# Reshaping a minibinder's interface with Ribonuclease Z

The target is Ribonuclease Z from Flavobacterium.

Target sequence: MKVEAHGHTNILKDTQGDLTAFIMKVSHEHKSFSDKNLVVDLSAHQSLTKKHLIEFTPLCRMHSKGKKSFVIVCENVNFTEMPKELVVVPTRQEALDLIEMDEIERDLGF

Starting binder sequence: DEEEEEEEAASAVVKIFIELALKILEKLIEMLAELDVEESFRELAKKIKRRVERVARSKDSEELRRFVREQLKTIRSLLEVVKEAAENQ

All structures and changes in binding described here are computed predictions, not measurements.

## Along the binder's first and third helices

The first trial pairs the binder mutations A9L and R69Y, which are predicted to be highly detrimental to binding relative to the starting design. Ala9, in helix 1, originally rests against the target's Phe79, while Arg69, in helix 3, touches the target's Gln93 and forms a salt bridge with its Asp97. The variant cannot be placed reliably on the target, so its contacts are unknown. Leucine may crowd a small space, and tyrosine lacks the charge for a salt bridge. The starting design remains the running best.

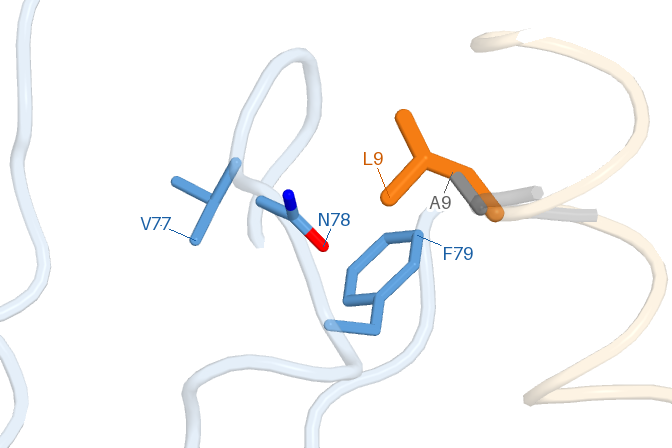
The binder's A9L mutation, with the old side chain in gray, the new one in orange, and the target's Val77, Asn78 and Phe79 in blue. Throughout, dashed lines are the polar contacts of just the one model drawn; the text follows the consensus of the predictions, so the two can differ.

The next variant, with L20M and K23R in helix 1, behaves in the predictions much like the running best. Leu20 touches the target's Met101, Asp102 and Glu105, and methionine trades the last of these for the target's Leu98. Arg23 preserves lysine's salt bridge to the target's Glu105. Both mutations conserve the side chain's character, which may explain the tie, and neither is kept here.

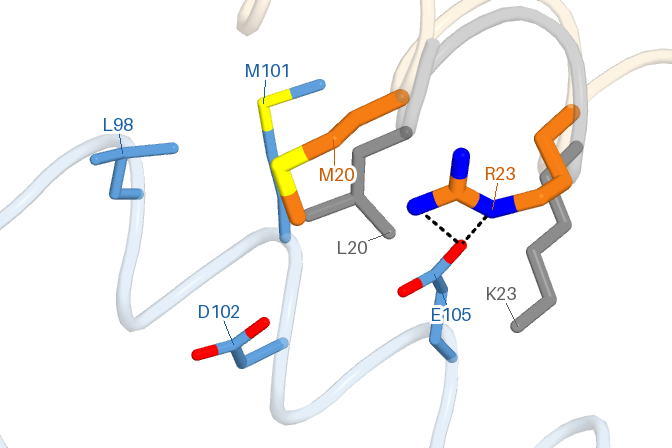
L20M and K23R beside the target's Leu98, Met101, Asp102 and Glu105.

Against the target, the variant with F17L and L72Y is predicted to perform far worse than the running best. Phe17 in helix 1 and Leu72 in helix 3 both lie against the target's Asp97 and Met101. No dependable arrangement emerges for the mutated complex. Reshaping both sides of this shared patch may spoil its fit, but the effects cannot be separated.

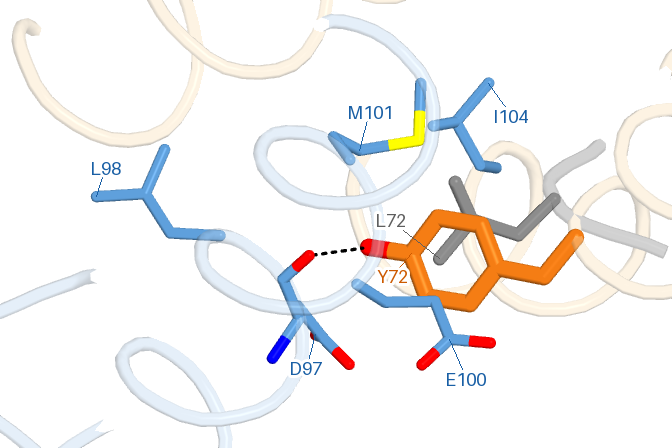
L72Y among the target's Asp97, Leu98, Glu100, Met101 and Ile104.

If the binder undergoes A10H and K23R, both in helix 1, its complex is expected to form more readily. Neither alanine nor histidine at position 10 holds a steady contact here, and Arg23 maintains the bridge to the target's Glu105. Elsewhere, the binder's Met31 gains the target's Phe110. Since K23R was earlier part of a neutral pair, it is tempting to credit histidine, but its contacts offer no explanation. Both mutations enter the running best.

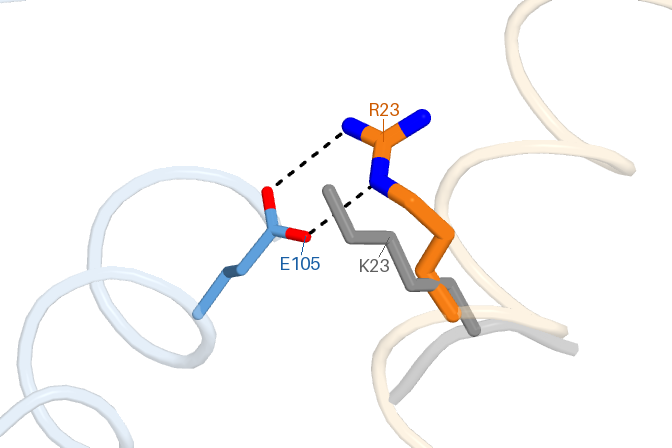
K23R next to the target's Glu105.

Together, F17L and A86G are predicted to be strongly detrimental to binding relative to this new running best. The binder's Phe17 spans the target's Glu94, Asp97, Leu98 and Met101, whereas leucine reaches only Leu98 and Met101. The binder's Leu20 also loses the target's Asp102 and Glu105. Position 86 makes no steady contact either way, although glycine could destabilize helix 3. F17L has now appeared in two large setbacks, which casts suspicion on it without isolating it.

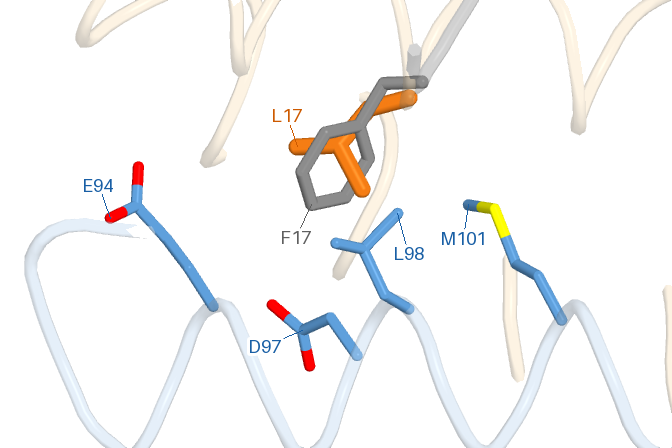
F17L facing the target's Glu94, Asp97, Leu98 and Met101.

## The target's Phe79 loop and the neighboring helix

The variant with A9M and R69K is modelled as a weaker binder than the running best. Where the binder's Ala9 sits against the target's Phe79, the longer methionine only grazes that ring and nearby Val77. The binder's Lys69 still touches the target's Asp97 but loses arginine's salt bridge. Keeping a charge does not guarantee keeping its pairing, perhaps because lysine is shorter and lacks arginine's broad hydrogen-bonding tip.

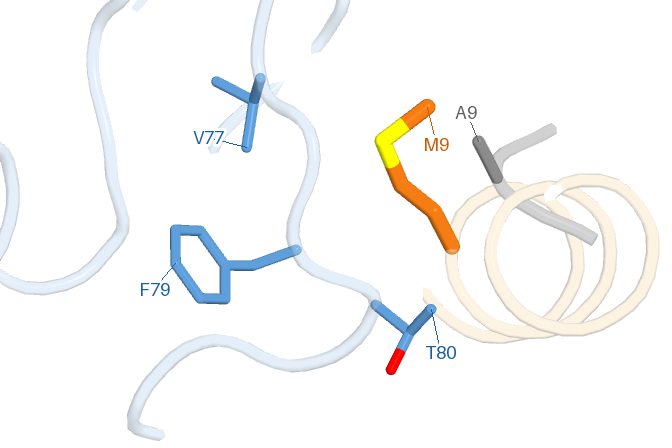
A9M near the target's Val77, Phe79 and Thr80.

With E8D and L20M, the binder is predicted to perform better than the running best. Position 8, in the loop before helix 1, shifts a faint contact from the target's Thr80 to its Asn78, while Met20 keeps leucine's partners. The more telling changes lie elsewhere. The binder's His10 now meets the target's Pro90 and hydrogen-bonds to its Glu94, which the binder's Val13 also reaches. Meanwhile, the binder's Ala9, Ile16 and Met31 lose the target's Phe79, Leu98 and Phe110, respectively. Helix 1 may be settling into a more favorable position, and both mutations are carried forward.

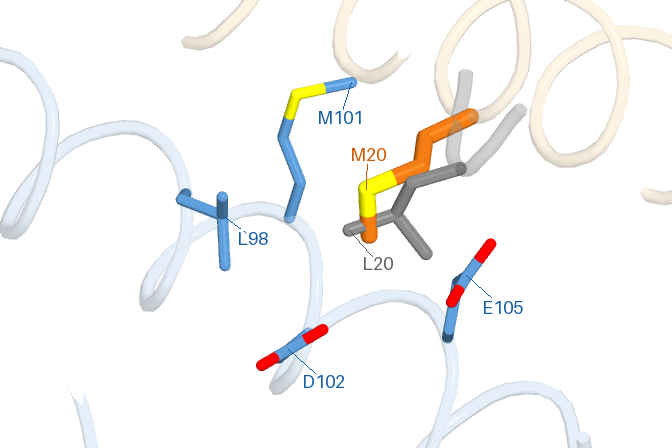
L20M with the target's Leu98, Met101, Asp102 and Glu105.

After E6K and I16R, the complex is expected to form about as readily as before. In the binder's opening loop, Lys6 gives up glutamate's light touch on the target's Asn78. In helix 1, Arg16 retains the target's Phe79 and adds its Leu98, a reminder that arginine has a hydrocarbon stem as well as a charge. Losses elsewhere, including the contact between the binder's Val68 and the target's Met101, may offset that gain. The running best is unchanged.

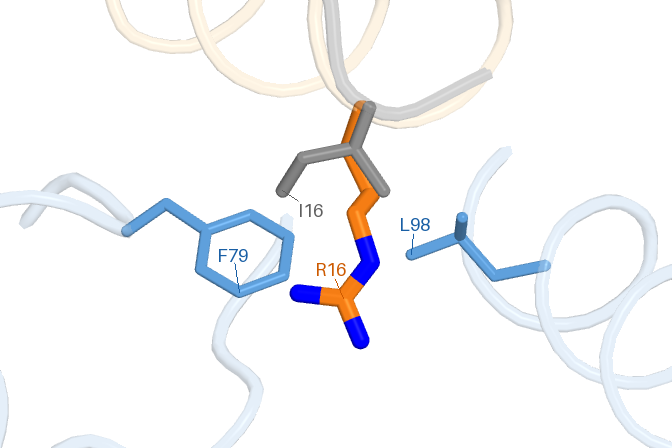
I16R alongside the target's Phe79 and Leu98.

## Acidic and nonpolar surfaces from the target's Pro90 to Phe110

The helix 3 mutations R65K and R76L are predicted to be detrimental to binding. Lys65 preserves the salt bridge to the target's Glu94. Leu76 stays against the target's Glu100 and Ile104 but cannot reproduce arginine's bridge to Glu100, and the binder's Leu72 loses touch with that glutamate too. Replacing an acid's charged partner with a nonpolar group is a plausible cost, though R65K may contribute.

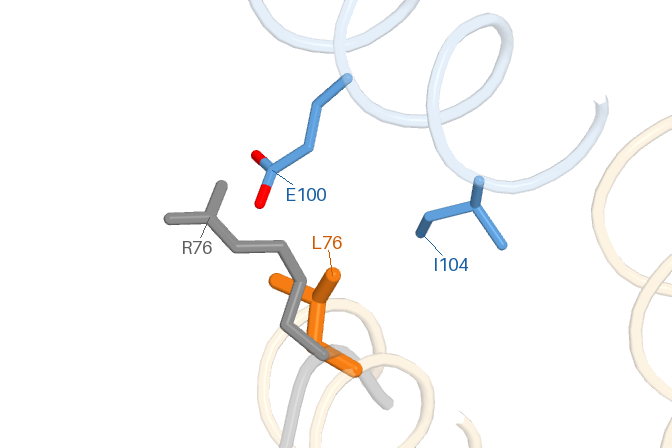
R76L opposite the target's Glu100 and Ile104.

The variant carrying F17A and L79V behaves in the predictions as an improved binder. Ala17 only brushes the target's Leu98 and Met101, giving up the ring's broad contact. In helix 3, Val79 keeps the target's Leu108 but loses its Ile104 and Asp107. The binder's Val13 gains the target's Leu98, so smaller side chains may let the helices seat differently, but the contacts do not really explain the gain. Nor is smaller simply better at position 17, given how the leucine variants fared. Both mutations join the running best.

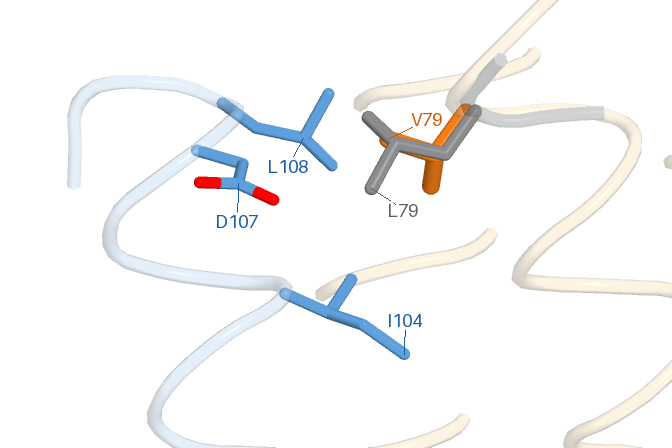
L79V near the target's Ile104, Asp107 and Leu108.

Against the target, the R23K and R69F variant is expected to perform worse than the running best. Lys23 still touches the target's Phe110 but loses the bridge to its Glu105, although lysine made that bridge in the starting design. Phe69 lies against the target's Asp97 with no charge to offer it, and no longer reaches its Gln93. Losing salt bridges on both binder helices probably accounts for the decline.

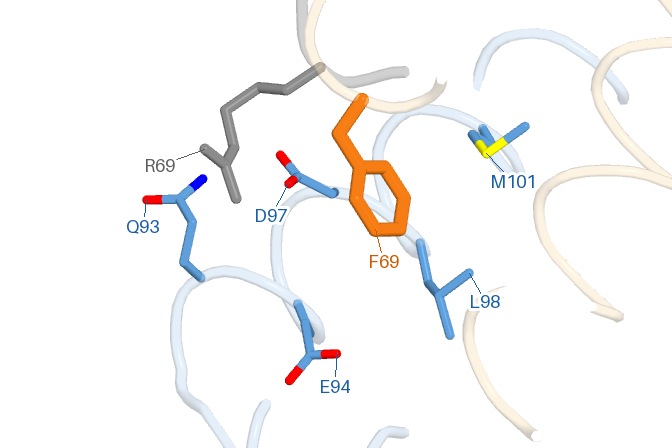
R69F with the target's Gln93, Glu94, Asp97, Leu98 and Met101.

If the binder takes on H10K and R23F, its complex is predicted to form far less readily. Lys10 loses histidine's contact with the target's Pro90 and hydrogen bond to its Glu94, and merely skims the target's Glu75 and Phe79. Phe23 lies against the target's Glu105 and Phe110 but cannot form a salt bridge. Helix 1 thus loses polar attachments at widely separated points, which may explain the size of the drop.

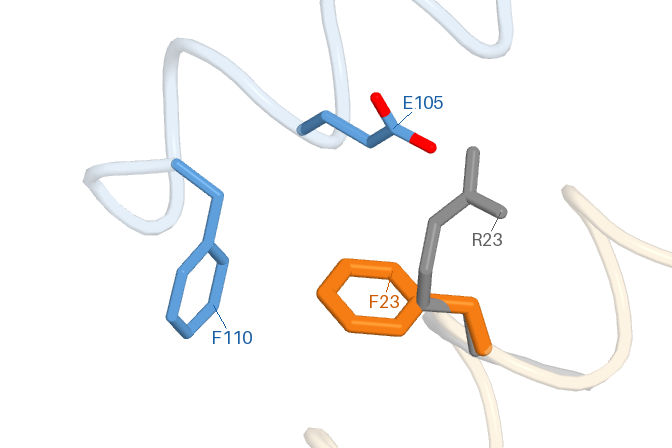
R23F beside the target's Glu105 and Phe110.

Relative to the running best, A9P with V68Y is computed to be detrimental to binding. The binder's Ala9 lightly touches the target's Asn78 and Pro90, and proline retains only the latter. In helix 3, Tyr68 adds the target's Asp97 to valine's contact with its Met101, while the binder's Val13 loses the target's Phe79. Proline may constrain the start of helix 1, or the bulky tyrosine may disturb the fit despite its added contact.

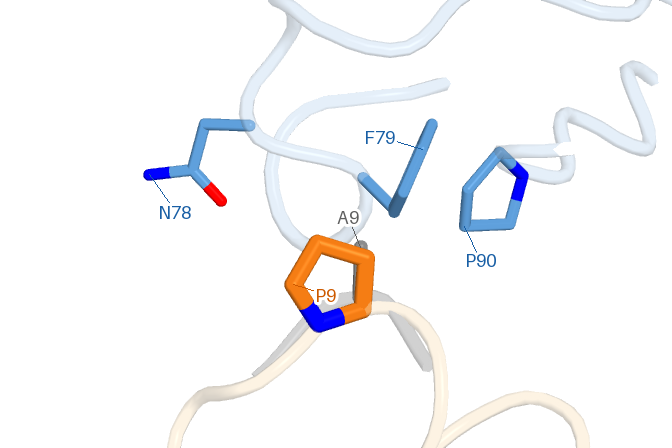
A9P near the target's Asn78, Phe79 and Pro90.

## Around the target's Ile104 and Leu108, and the binder's periphery

The E5N and V79T variant is modelled as a stronger binder than the running best. Position 5, in the opening loop, has no steady target contact before or after. The binder's Thr79 keeps the target's Leu108 and regains its Ile104. Threonine resembles valine in shape but carries a hydroxyl, which may suit a nonpolar patch bordered by acids. E5N could also help by removing a negative charge from a binder that faces an acidic surface. Both mutations are kept.

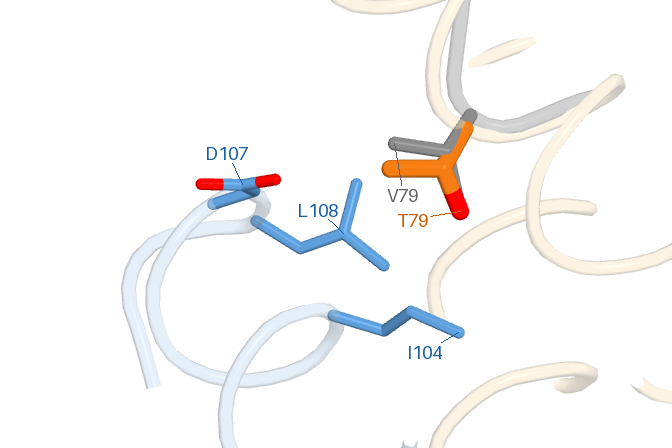
V79T facing the target's Ile104, Asp107 and Leu108.

With E70Q and E87A, the binder is predicted to perform on par with the running best. Neither helix 3 position engages the target steadily, before or after mutation. Removing negative charge away from the interface therefore does not appear to be a general route to improvement, and the pair is set aside.

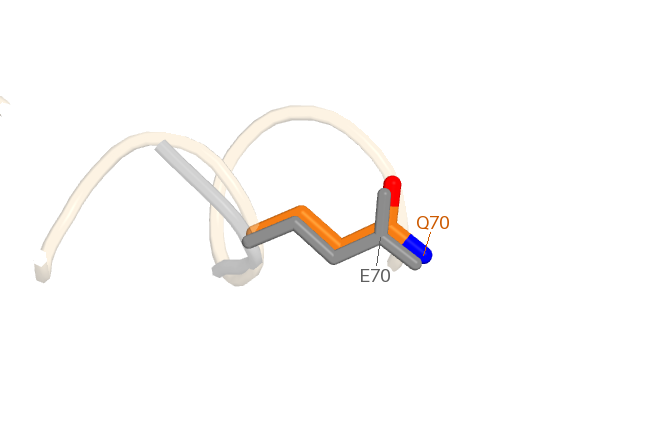
E70Q on the binder, with no target residue close enough to be drawn.

If the binder undergoes L28V and T79V, the complex is expected to form less readily. Leu28 in helix 1 rests against the target's Leu108, which the shorter valine scarcely reaches. The binder's Val79 loses the target's Ile104, as do the binder's Ile75 and Arg76, and Arg76 also loses a salt bridge to the target's Asp107. This end of the interface seems to loosen as a whole, consistent with a role for Leu28, Thr79 or both.

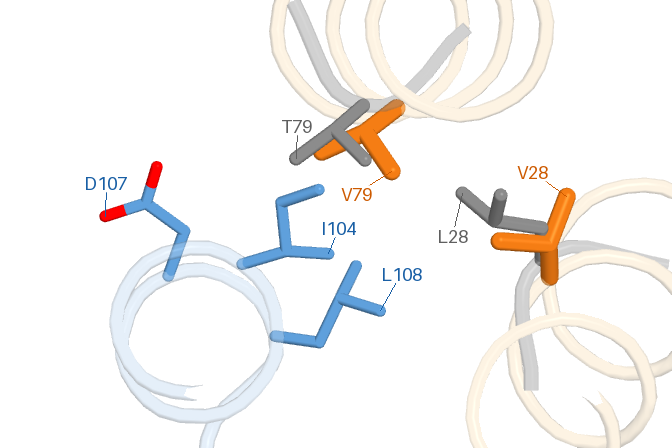
T79V and L28V around the target's Ile104, Asp107 and Leu108.

E7P and A21M together are predicted to be neutral for binding. In the opening loop, Pro7 drops glutamate's faint contacts with the target's Asn78 and Thr80. In helix 1, Met21 makes fuller contact with the target's Met101 than alanine does, but the binder's Val68 loses that same partner. This may amount to an even exchange, despite added contacts from the binder's His10 and Val13. Neither mutation is retained.

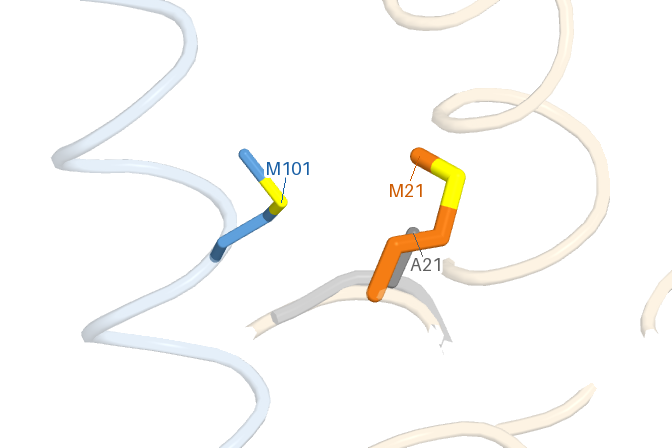
A21M next to the target's Met101.

## The whole interface

The best design overall carries E5N, E8D, A10H, F17A, L20M, K23R and L79T. It is predicted to bind far better than the starting design, and its interface is modelled with confidence.

Final binder sequence: DEEENEEDAHSAVVKIAIEMALRILEKLIEMLAELDVEESFRELAKKIKRRVERVARSKDSEELRRFVREQLKTIRSLTEVVKEAAENQ

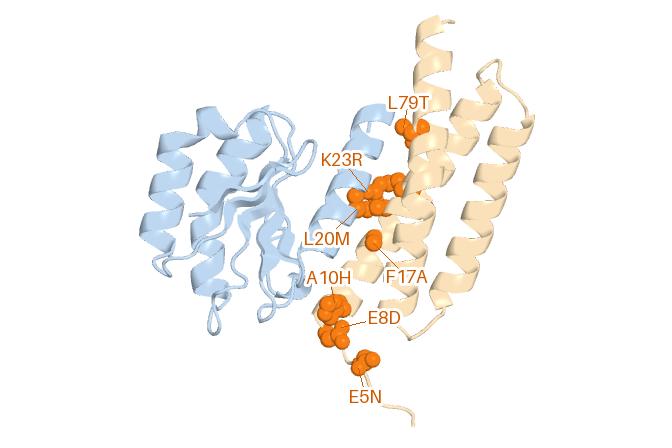
The whole final complex, with the target in pale blue, the binder in pale orange, and side chains that differ from the start as orange spheres.

The predictions favor a binder that covers the nonpolar side chains of the target's helix and offers partners to the surrounding acids. Because mutations came in pairs, preferences at single positions remain inferences. On the binder, nonpolar Val13, Met20, Ile24, Leu28, Val68, Leu72, Ile75 and Val82 cover the target's Leu98, Met101, Ile104 and Leu108, while the binder's Ile16 meets the target's Phe79. The favored polar partners are histidine at binder position 10 for the target's Glu94, and arginines at 23 for its Glu105, at 69 for its Asp97, and at 76 for its Glu100 and Asp107. The binder's Arg65 also touches the target's Glu94, and the binder's Lys83 bridges to the target's Asp107.

Elsewhere on the binder, the predictions favor small side chains: alanine at 9 and 17, and threonine at 79. They argue against leucine at 17, larger residues or proline at 9, tyrosine at 68 or 72, shortening Leu28, and exchanging His10 or the interface arginines for side chains that lose their polar contacts.